# Substitutions in an antibody Fv modelled against a RelE/ParE family toxin

The target was a type II toxin-antitoxin system RelE/ParE family toxin from unclassified Flavobacteriales, possibly a single domain of it: MVEQQHYEIEITHPARKRYREEILNYLLDNFSFERALKINDNITELVATLSTIPERGTLEQQLENYHQKFRFILHKETRNLEIKIIYYVNQSIKKVYVTDFFPVLMYPEKLKRRN

The starting Fv was: VH: EVQLQESGPSLVKPSQTLSLTCSVTGDSVTARSWSWIRKFPGNKLEYMGYINSNGFTIYHPSLKSRISITRDTSKNQHYLQLSSVTTEDTATYYCANLKLDYWGEGTLVTVSA VL: DIVLTQSPATLSVTPGDSVSLSCRASQSVPIIPHWYQQKSHESPRLLIKYMSIRVSGIPSRFSGSGSGTDFTLSINSVETEDFGMYFCQQELFFERTFGGGTKLEIK

In silico complex, binder last:
């Protein structure tokens, strides 16, 4: 019998606020309504995967000076839209805290990179 | 077509555990995520939580210490347990899918000494 | 967390009237609300999903609109079957919140 630990997921108030103000607002402004909703669902599904094997995420070097081990996973929707989901795990209560949704890439599809 | 039906006791005493069953027909209980919602006297709705297709659960923070949502794939049912009830838990309880476009008929549970 | 305030709490109308029901978010961040109808002795029924998308089988006299924090359910020419409770609801990730409801009743 394979036993897999199930973690509860909490999205912190600052993370929810940044998501609504920056990411969701951007999606609604820059995609069709139907596409924006699909992208929101895709991000929600990716967050839900942190309920299993949450320590698979890459250690976040910019936050290595904190007591918690911050990790991230990436949501890549398009070449112009990539979101870093930053979180840490409290193993004693089997809980994942999603602390940020950071837009690594988030610009209109008509923009082109120089290189 | 998905159909949902709640069942369980209509009267529960304070401090006991409220236990409800949602019977699912027209789909497998493992094919979707399933929710529990309750409506208080005075017409206020509260989303209680859900169980996803993989069997793990997400609960409203205010209920987290008292709520359990489980399922039985052989009976095609999912269940709500709410421990340590008080009269403030008197409500009509509904099961629904995650998107809340399929609802059961609801079952009134009264918590009374 | 976000509180959804619905107004008015009660709206008394005559069949044939056109009405607007308000849902307002407590924070100045965008939401994408859903709208439900609940008649006496019935379960809630989804009318409008994602602000403005009418669910299949819902009459065209129902429509949703709004932006930002202010949203409206409009019923053009109310019919006798429309009386009951109306709730807005928002979701983000795993959080779901209902408004307090508006009762639509016959004058």
């Amino acid at each position: 019998m394979v036993e897999q630990q199930h973690y509860e997921i909490e999205i912190t108030h600052p993370a929810r606020k940044r998501y609504r103000e920056e990411i969701l607002n951007y999606l609604l402004d820059n995609f069709s309504f139907e596409r924006a909703l699909k992208i929101n669902d895709n991000i929600t599904e990716l967050v839900a995967t942190l309920s299993t094997i949450p320590e698979r995420g890459t250690l976040e070097q910019q936050l290595e000076n904190y007591h918690q081990k911050f990790r991230f996973i990436l949501h890549k929707e398009t070449r112009n839209l990539e979101i870093k989901i930053i979180y840490y795990v409290n193993q004693s209560i089997k809980k994942v805290y999603v602390t940020d949704f950071f837009p690594v890439l988030m610009y209109p599809e008509k923009l082109k990179r120089r290189n | 077509e998905v159909q949902l039906q709640e069942s369980g006791p209509s009267l529960v005493k304070p401090s006991q555990t409220l236990s409800l069953t949602c019977s699912v027909t027209g789909d497998s209980v493992t094919a979707r995520s399933w929710s529990w919602i309750r409506k208080f006297p005075g017409n206020k709705l509260e989303y209680m939580g859900y169980i996803n297709s993989n069997g793990f659960t997400i609960y409203h923070p205010s209920l987290k210490s008292r709520i359990s949502i489980t399922r039985d794939t052989s009976k095609n049912q999912h269940y709500l347990q709410l421990s340590s009830v008080t009269t403030e838990d008197t409500a009509t309880y509904y099961c629904a899918n995650l998107k809340l476009d399929y609802w059961g008929e609801g079952t009134l549970v009264t918590v009374s000494a | 967390d976000i509180v959804l305030t619905q107004s008015p709490a009660t709206l008394s109308v005559t069949p044939g009237d056109s009405v607007s029901l308000s849902c307002r978010a407590s924070q100045s961040v965008p939401i994408i609300p859903h709208w439900y109808q609940q008649k006496s002795h019935e379960s809630p029924r989804l009318l409008i999903k994602y602000m403005s998308i009418r669910v299949s089988g819902i009459p065209s006299r129902f429509s949703g609109s709004g932006s930002g924090t202010d949203f409206t359910l409009s019923i053009n020419s109310v019919e006798t079957e429309d009386f009951g409770m109306y709730f807005c609801q928002q979701e983000l990730f795993f959080e779901r919140t209902f408004g307090g409801g508006t009762k639509l009743e016959i004058k």

The site combined helical surfaces with strand residues. Initially, VL CDR-L3 lay against Ile9, Ile11, Arg16, Tyr19, Arg20 and Thr44, while CDR-L1 and CDR-L2 reached the hydrophobic patch of Leu28, Phe33 and Leu37. VH CDR-H2 touched Ser51.

Numbering is sequential along each chain. Binder residues are marked VH or VL, and unmarked residues belong to the target. All structures and outcomes were computed, and none was measured experimentally.

## Mutant 1

VL Y50Q sharply decreased predicted affinity, and no reliable pose was obtained. VL Tyr50 in CDR-L2 had rested on Phe33 and Leu37, so a flexible, polar amide was probably a poor substitute for its ring on this hydrophobic surface.

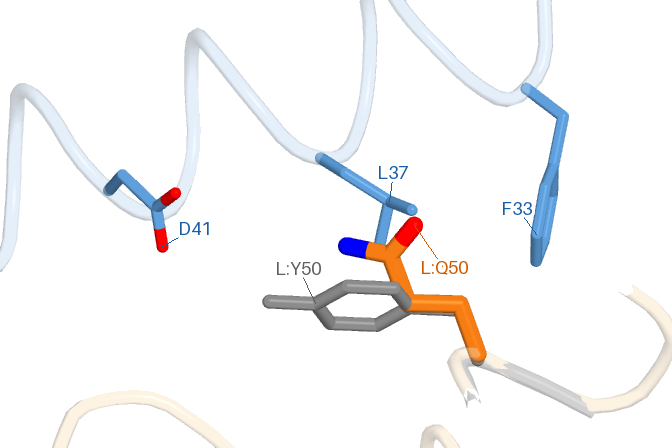
VL Y50Q is overlaid on the earlier pose near Phe33, Leu37 and Asp41, with the old side chain gray, the new one orange and target residues blue. Only one of the repeated predictions is pictured each time, with dashes for its possible hydrogen bonds; a bond that most other predictions lack is treated as absent in the text.

## Mutant 2

With VL Y50I, predicted binding was reduced. Isoleucine still met Phe33 and Leu37 and added Glu34, but VL Ile32 and VL Ile53 lost contact with Phe33. Hydrophobicity alone seemed insufficient, and the broad ring may have supported the surrounding packing.

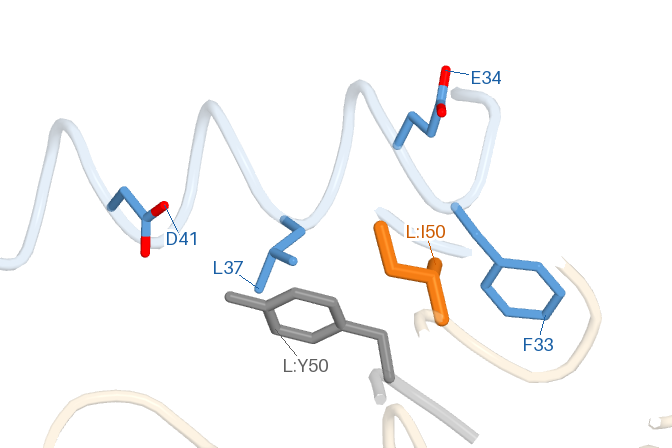
VL Y50I is shown with Phe33, Glu34, Leu37 and Asp41.

## Mutant 3

Predicted affinity fell steeply for VL I31F/F93W/F94Y/E95R, which gave no dependable pose. In CDR-L3, VL Phe93 and VL Phe94 had fitted around Ile11, Thr44 and Val47, and VL Glu95 had paired with Arg16. Crowding or repulsion between arginines could have been responsible, but the effects were not separable.

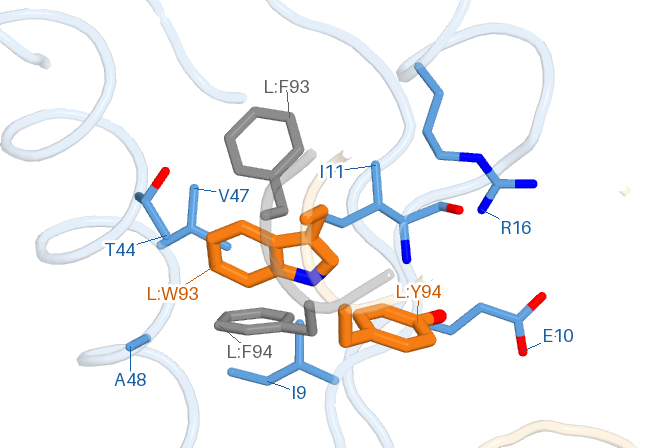
VL F93W/F94Y is overlaid on the earlier pose near Ile9, Ile11, Thr44 and Val47.

## Mutant 4

VH F56T with VL F93L/F94N/E95P greatly reduced predicted binding. The substitutions removed the VH ring beside Ser51, the CDR-L3 rings around Ile11 and an acidic partner of Arg16. Without a credible pose, no single cause could be assigned.

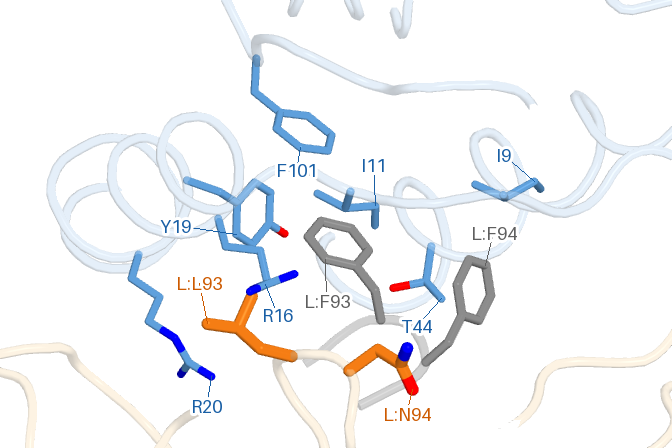
VL F93L/F94N is overlaid on the earlier pose near Ile9, Ile11, Tyr19 and Phe101.

## Mutant 5

VH N52Y/N54S with VL R54L/L92E greatly increased predicted affinity, and this mutant became the working design. VL Leu92 had lain against Arg16, Tyr19 and Arg20, whereas glutamate formed salt bridges with the arginines. VH Tyr52 packed against Glu45 and Ala48, where asparagine had made no lasting contact. Position 54 of each chain stayed off the target.

The pose also shifted: VH Lys99 paired with Asp41, and the hydrogen bond from Arg20 to the VL Pro30 backbone gave way to one with VL Gln27. Charge complementarity and added packing plausibly contributed, although neither was isolated.

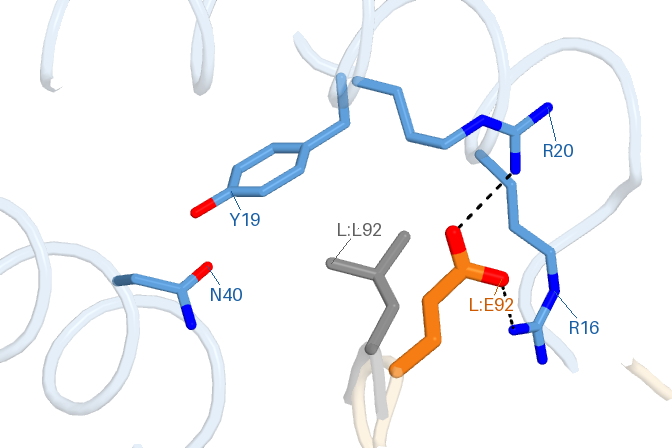
VL L92E is shown with Arg16, Tyr19 and Arg20.

## Mutant 6

For VH Y52K with VL F93I, predicted binding was strongly reduced and the pose was uncertain. VH Tyr52 had covered Glu45 and Ala48, and VL Phe93 had sat among Ile11, Tyr19 and Phe101. A slender lysine or a β-branched isoleucine may have fitted these surfaces poorly.

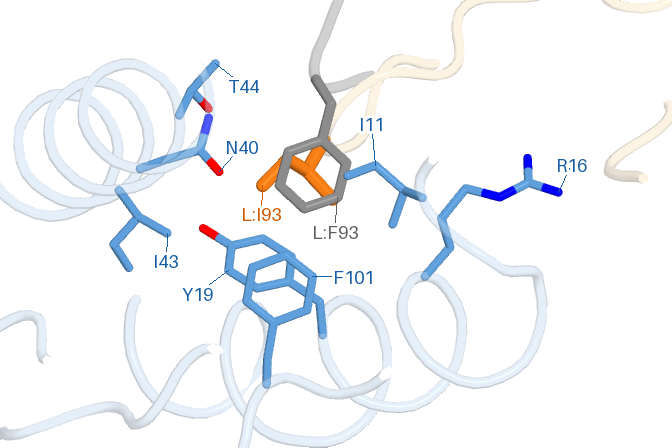
VL F93I is shown with Ile11, Tyr19, Thr44 and Phe101.

## Mutant 7

VL F94N/E95P caused a large decrease in predicted affinity and left the pose unresolved. The pair removed a ring from Ile9, Ile11 and Val47 and a carboxylate from Arg16. Proline might also have distorted CDR-L3. The same pair had been present in mutant 4.

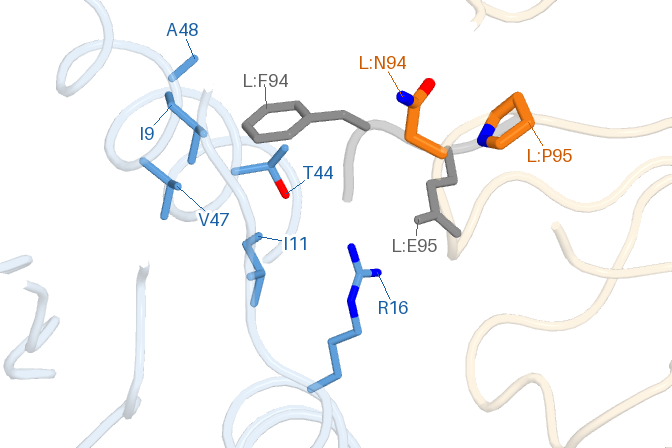
VL F94N/E95P is overlaid on the earlier pose near Ile9, Ile11, Arg16 and Val47.

## Mutant 8

VL F93S alone greatly reduced predicted binding, with no trustworthy pose. Serine was presumably too small and polar to fill the pocket lined by Ile11, Tyr19 and Phe101, which pointed to this position as a hydrophobic anchor.

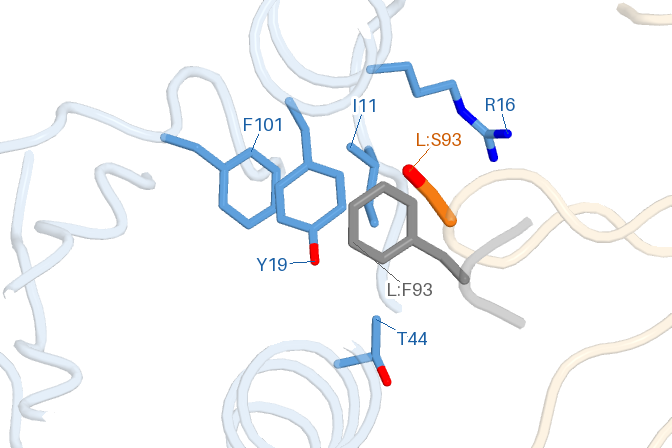
VL F93S is shown with Ile11, Tyr19, Thr44 and Phe101.

## Mutant 9

Predicted binding was essentially unchanged by VL E92F/F94N, and the pair was not kept. VL Phe92 exchanged the salt bridges for packing on Arg16 and Tyr19. VL Asn94 gave up hydrophobic contacts but hydrogen-bonded to the Ile9 backbone. Gains and losses may have cancelled. Since asparagine was tolerated here, VL Pro95 became the likelier liability in mutants 4 and 7.

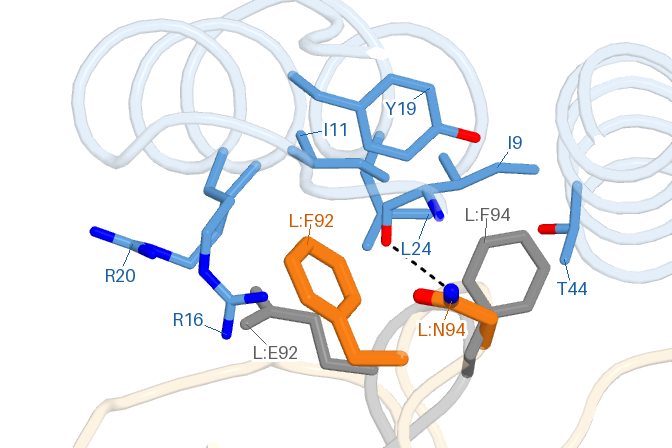
VL E92F/F94N is shown with Ile9, Ile11, Arg16 and Tyr19.

## Mutant 10

VL Q27D/P30N markedly decreased predicted affinity. In CDR-L1, the shorter VL Asp27 lost the hydrogen bond to Arg20 despite its favorable charge. VL Asn30 met Arg20 and Leu24 but no longer Leu28, and VL Glu92 separated from Arg16. Loss of the rigid proline may have unsettled the loop.

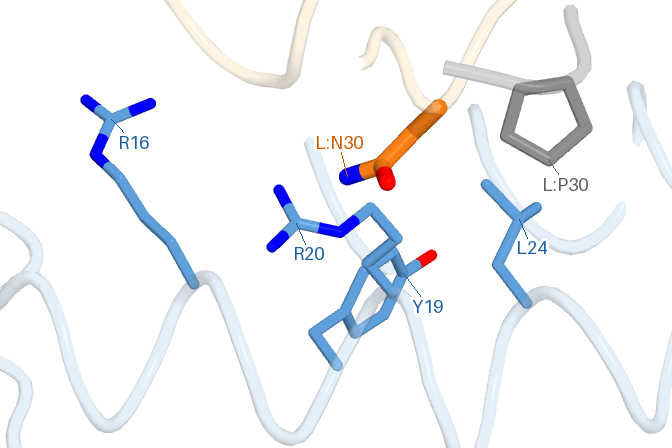
VL P30N is shown near Arg20 and Leu24, with the old binder overlaid on the new pose.

## Mutant 11

VH F56V improved predicted binding and was carried forward. Phenylalanine had touched Ser51, whereas valine settled against Ala48 and Thr49. VH Thr57 gained hydrogen bonds to His6, and VH Ile58 reached Ala48. The smaller side chain probably let CDR-H2 sit closer to the helix.

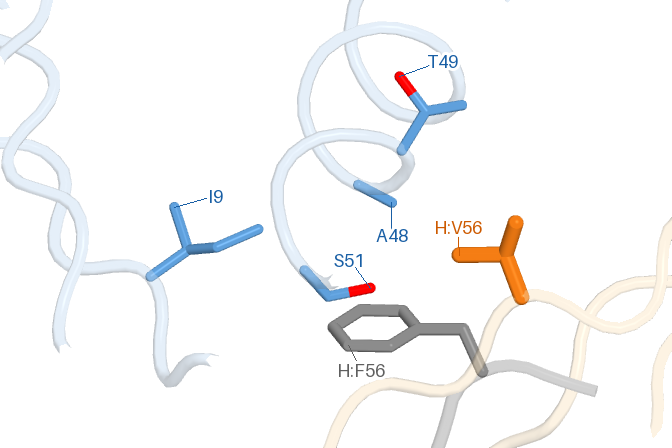
VH F56V is shown with Ala48, Thr49 and Ser51.

## Mutant 12

With VL F93L/F94N, predicted affinity increased, and the pair entered the working design. VL Leu93 lost Thr44 but kept the contacts with Ile11, Tyr19 and Phe101. VL Asn94 traded most of the ring's packing for hydrogen bonds to the Ile9 backbone and Arg16, while still touching Ile11. An amide appeared to suit this exposed strand backbone. The same pair had accompanied a large predicted loss in mutant 4, in a different background that included VL Pro95.

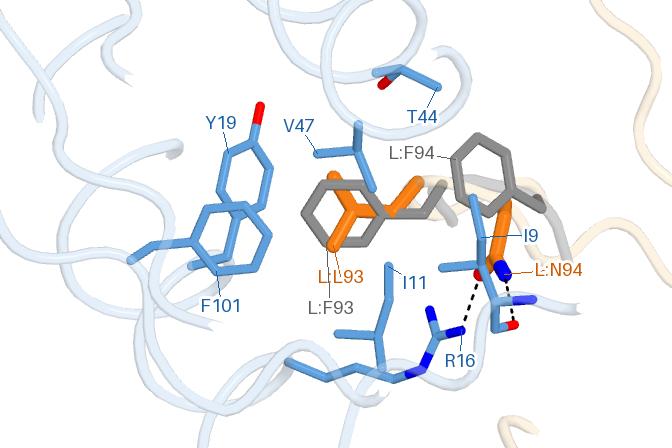
VL F93L/F94N is shown with Ile9, Ile11, Arg16, Tyr19 and Phe101.

## Mutant 13

Predicted binding was severely reduced by VH Y52D/Y59H with VL I53Q/L93I, and no convincing pose emerged. VH Asp52 would have placed an acid near Glu45. The other substitutions altered residues that had met His6 (VH Tyr59), Phe33 (VL Ile53) and the Ile11 pocket (VL Leu93). As in mutant 6, the effect of VL Ile93 was not isolated.

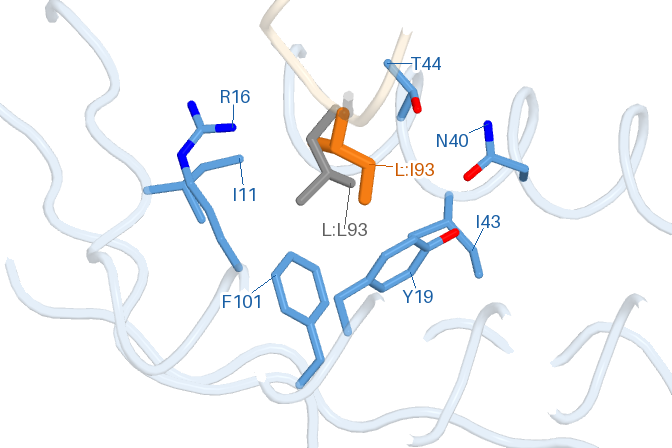
VL L93I is shown with Ile11, Tyr19 and Phe101.

## Mutant 14

VL Q27S/I31V left predicted binding about the same and was not retained. VL Ser27 only grazed Arg20, and VL Val31 kept Leu28 and Leu37 while losing Leu24 and Phe33. These CDR-L1 positions apparently tolerated modest shortening.

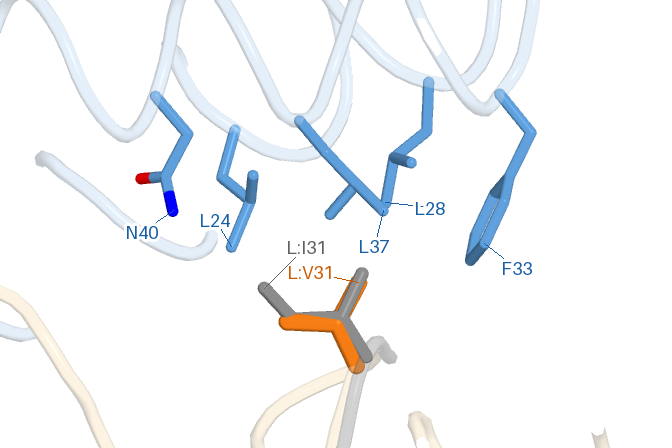
VL I31V is shown with Leu24, Leu28, Phe33 and Leu37.

## Mutant 15

VH Y52R with VL Q27N decreased predicted affinity. VH Arg52 formed salt bridges with Asp41 and Glu45 but lost the tyrosine's contact with Ala48. The VH Lys99–Asp41 and VH Lys64–Glu8 pairs also disappeared, so the new bridges may merely have replaced existing ones. VL Asn27 still lay against Arg20.

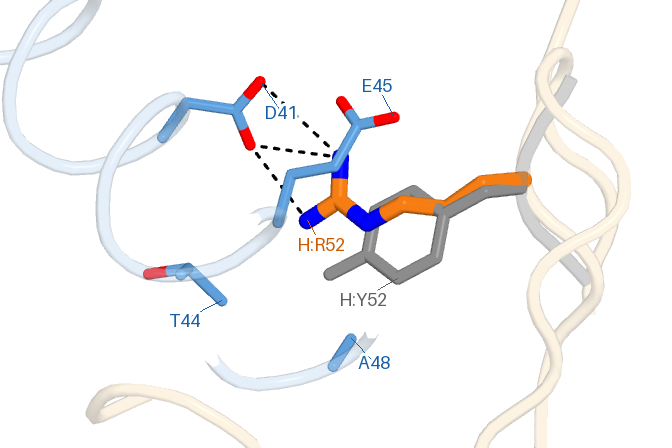
VH Y52R is shown with Asp41, Glu45 and Ala48.

## Mutant 16

A large drop in predicted affinity followed VH V56Y with VL E92Q/L93W/N94Y. The aromatic residues made broad contacts, with VH Tyr56 reaching Glu8 and Ile9, and VL Trp93 and VL Tyr94 reaching Thr44. However, the pose moved, neutral VL Gln92 could not keep the salt bridges to Arg16 and Arg20, and VH Thr57 lost its bonds to His6. The added bulk may have pushed the loops out of register.

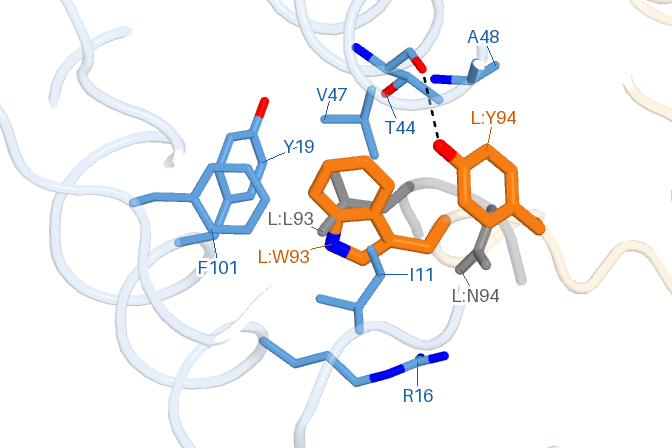
VL L93W/N94Y is shown with Ile11, Tyr19, Thr44, Ala48 and Phe101.

## Mutant 17

VH I58G with VL Y50G strongly reduced predicted binding. VH Gly58 no longer met Ala48, and neighboring residues lost His6. VL Gly50 left Leu37 and scarcely reached Phe33. The result agreed with the earlier losses at VL position 50, although the VH substitution may have contributed.

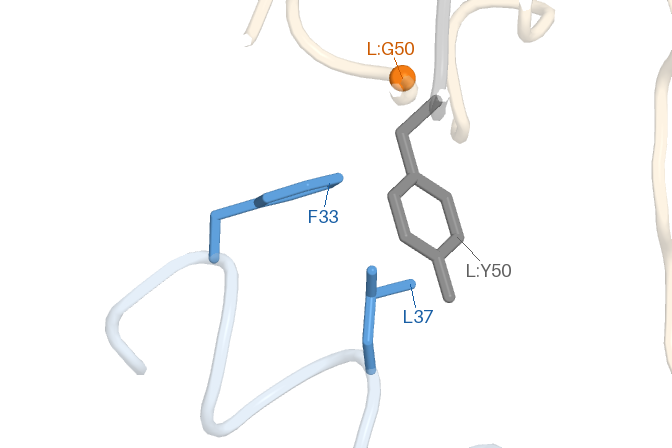
VL Y50G is shown with Phe33 and Leu37.

## Final design and preferences of the target

The best design was mutant 12, carrying VH N52Y/N54S/F56V and VL R54L/L92E/F93L/F94N. Its modelled interface was confident, and its predicted binding was greatly improved over the start.

Its sequence was: VH: EVQLQESGPSLVKPSQTLSLTCSVTGDSVTARSWSWIRKFPGNKLEYMGYIYSSGVTIYHPSLKSRISITRDTSKNQHYLQLSSVTTEDTATYYCANLKLDYWGEGTLVTVSA VL: DIVLTQSPATLSVTPGDSVSLSCRASQSVPIIPHWYQQKSHESPRLLIKYMSILVSGIPSRFSGSGSGTDFTLSINSVETEDFGMYFCQQEELNERTFGGGTKLEIK

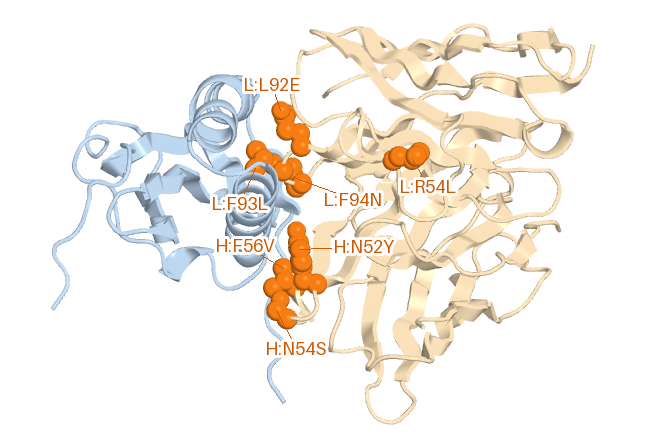
The final complex is shown with the target pale blue, the binder pale orange and side chains that differ from the start as orange spheres.

In CDR-L3, the predictions favored leucine or phenylalanine at VL 93 for the Ile11/Tyr19/Phe101 pocket. Beside VL Leu93, they favored asparagine at VL 94 for the Ile9 backbone. Glutamate at VL 92 complemented Arg16 and Arg20, although phenylalanine was tolerated alongside VL Asn94. Elsewhere, the preferred residues were tyrosine at VL 50 over Phe33 and Leu37, tyrosine at VH 52 against Glu45 and Ala48, and a compact valine at VH 56 against Ala48 and Thr49.

The predictions argued most directly against serine at VL 93 and against replacing VL Tyr50. Evidence from combined substitutions also disfavored charged residues at VH 52, isoleucine or tryptophan at VL 93, tyrosine at VL 94, proline or arginine at VL 95, and VL Q27D/P30N.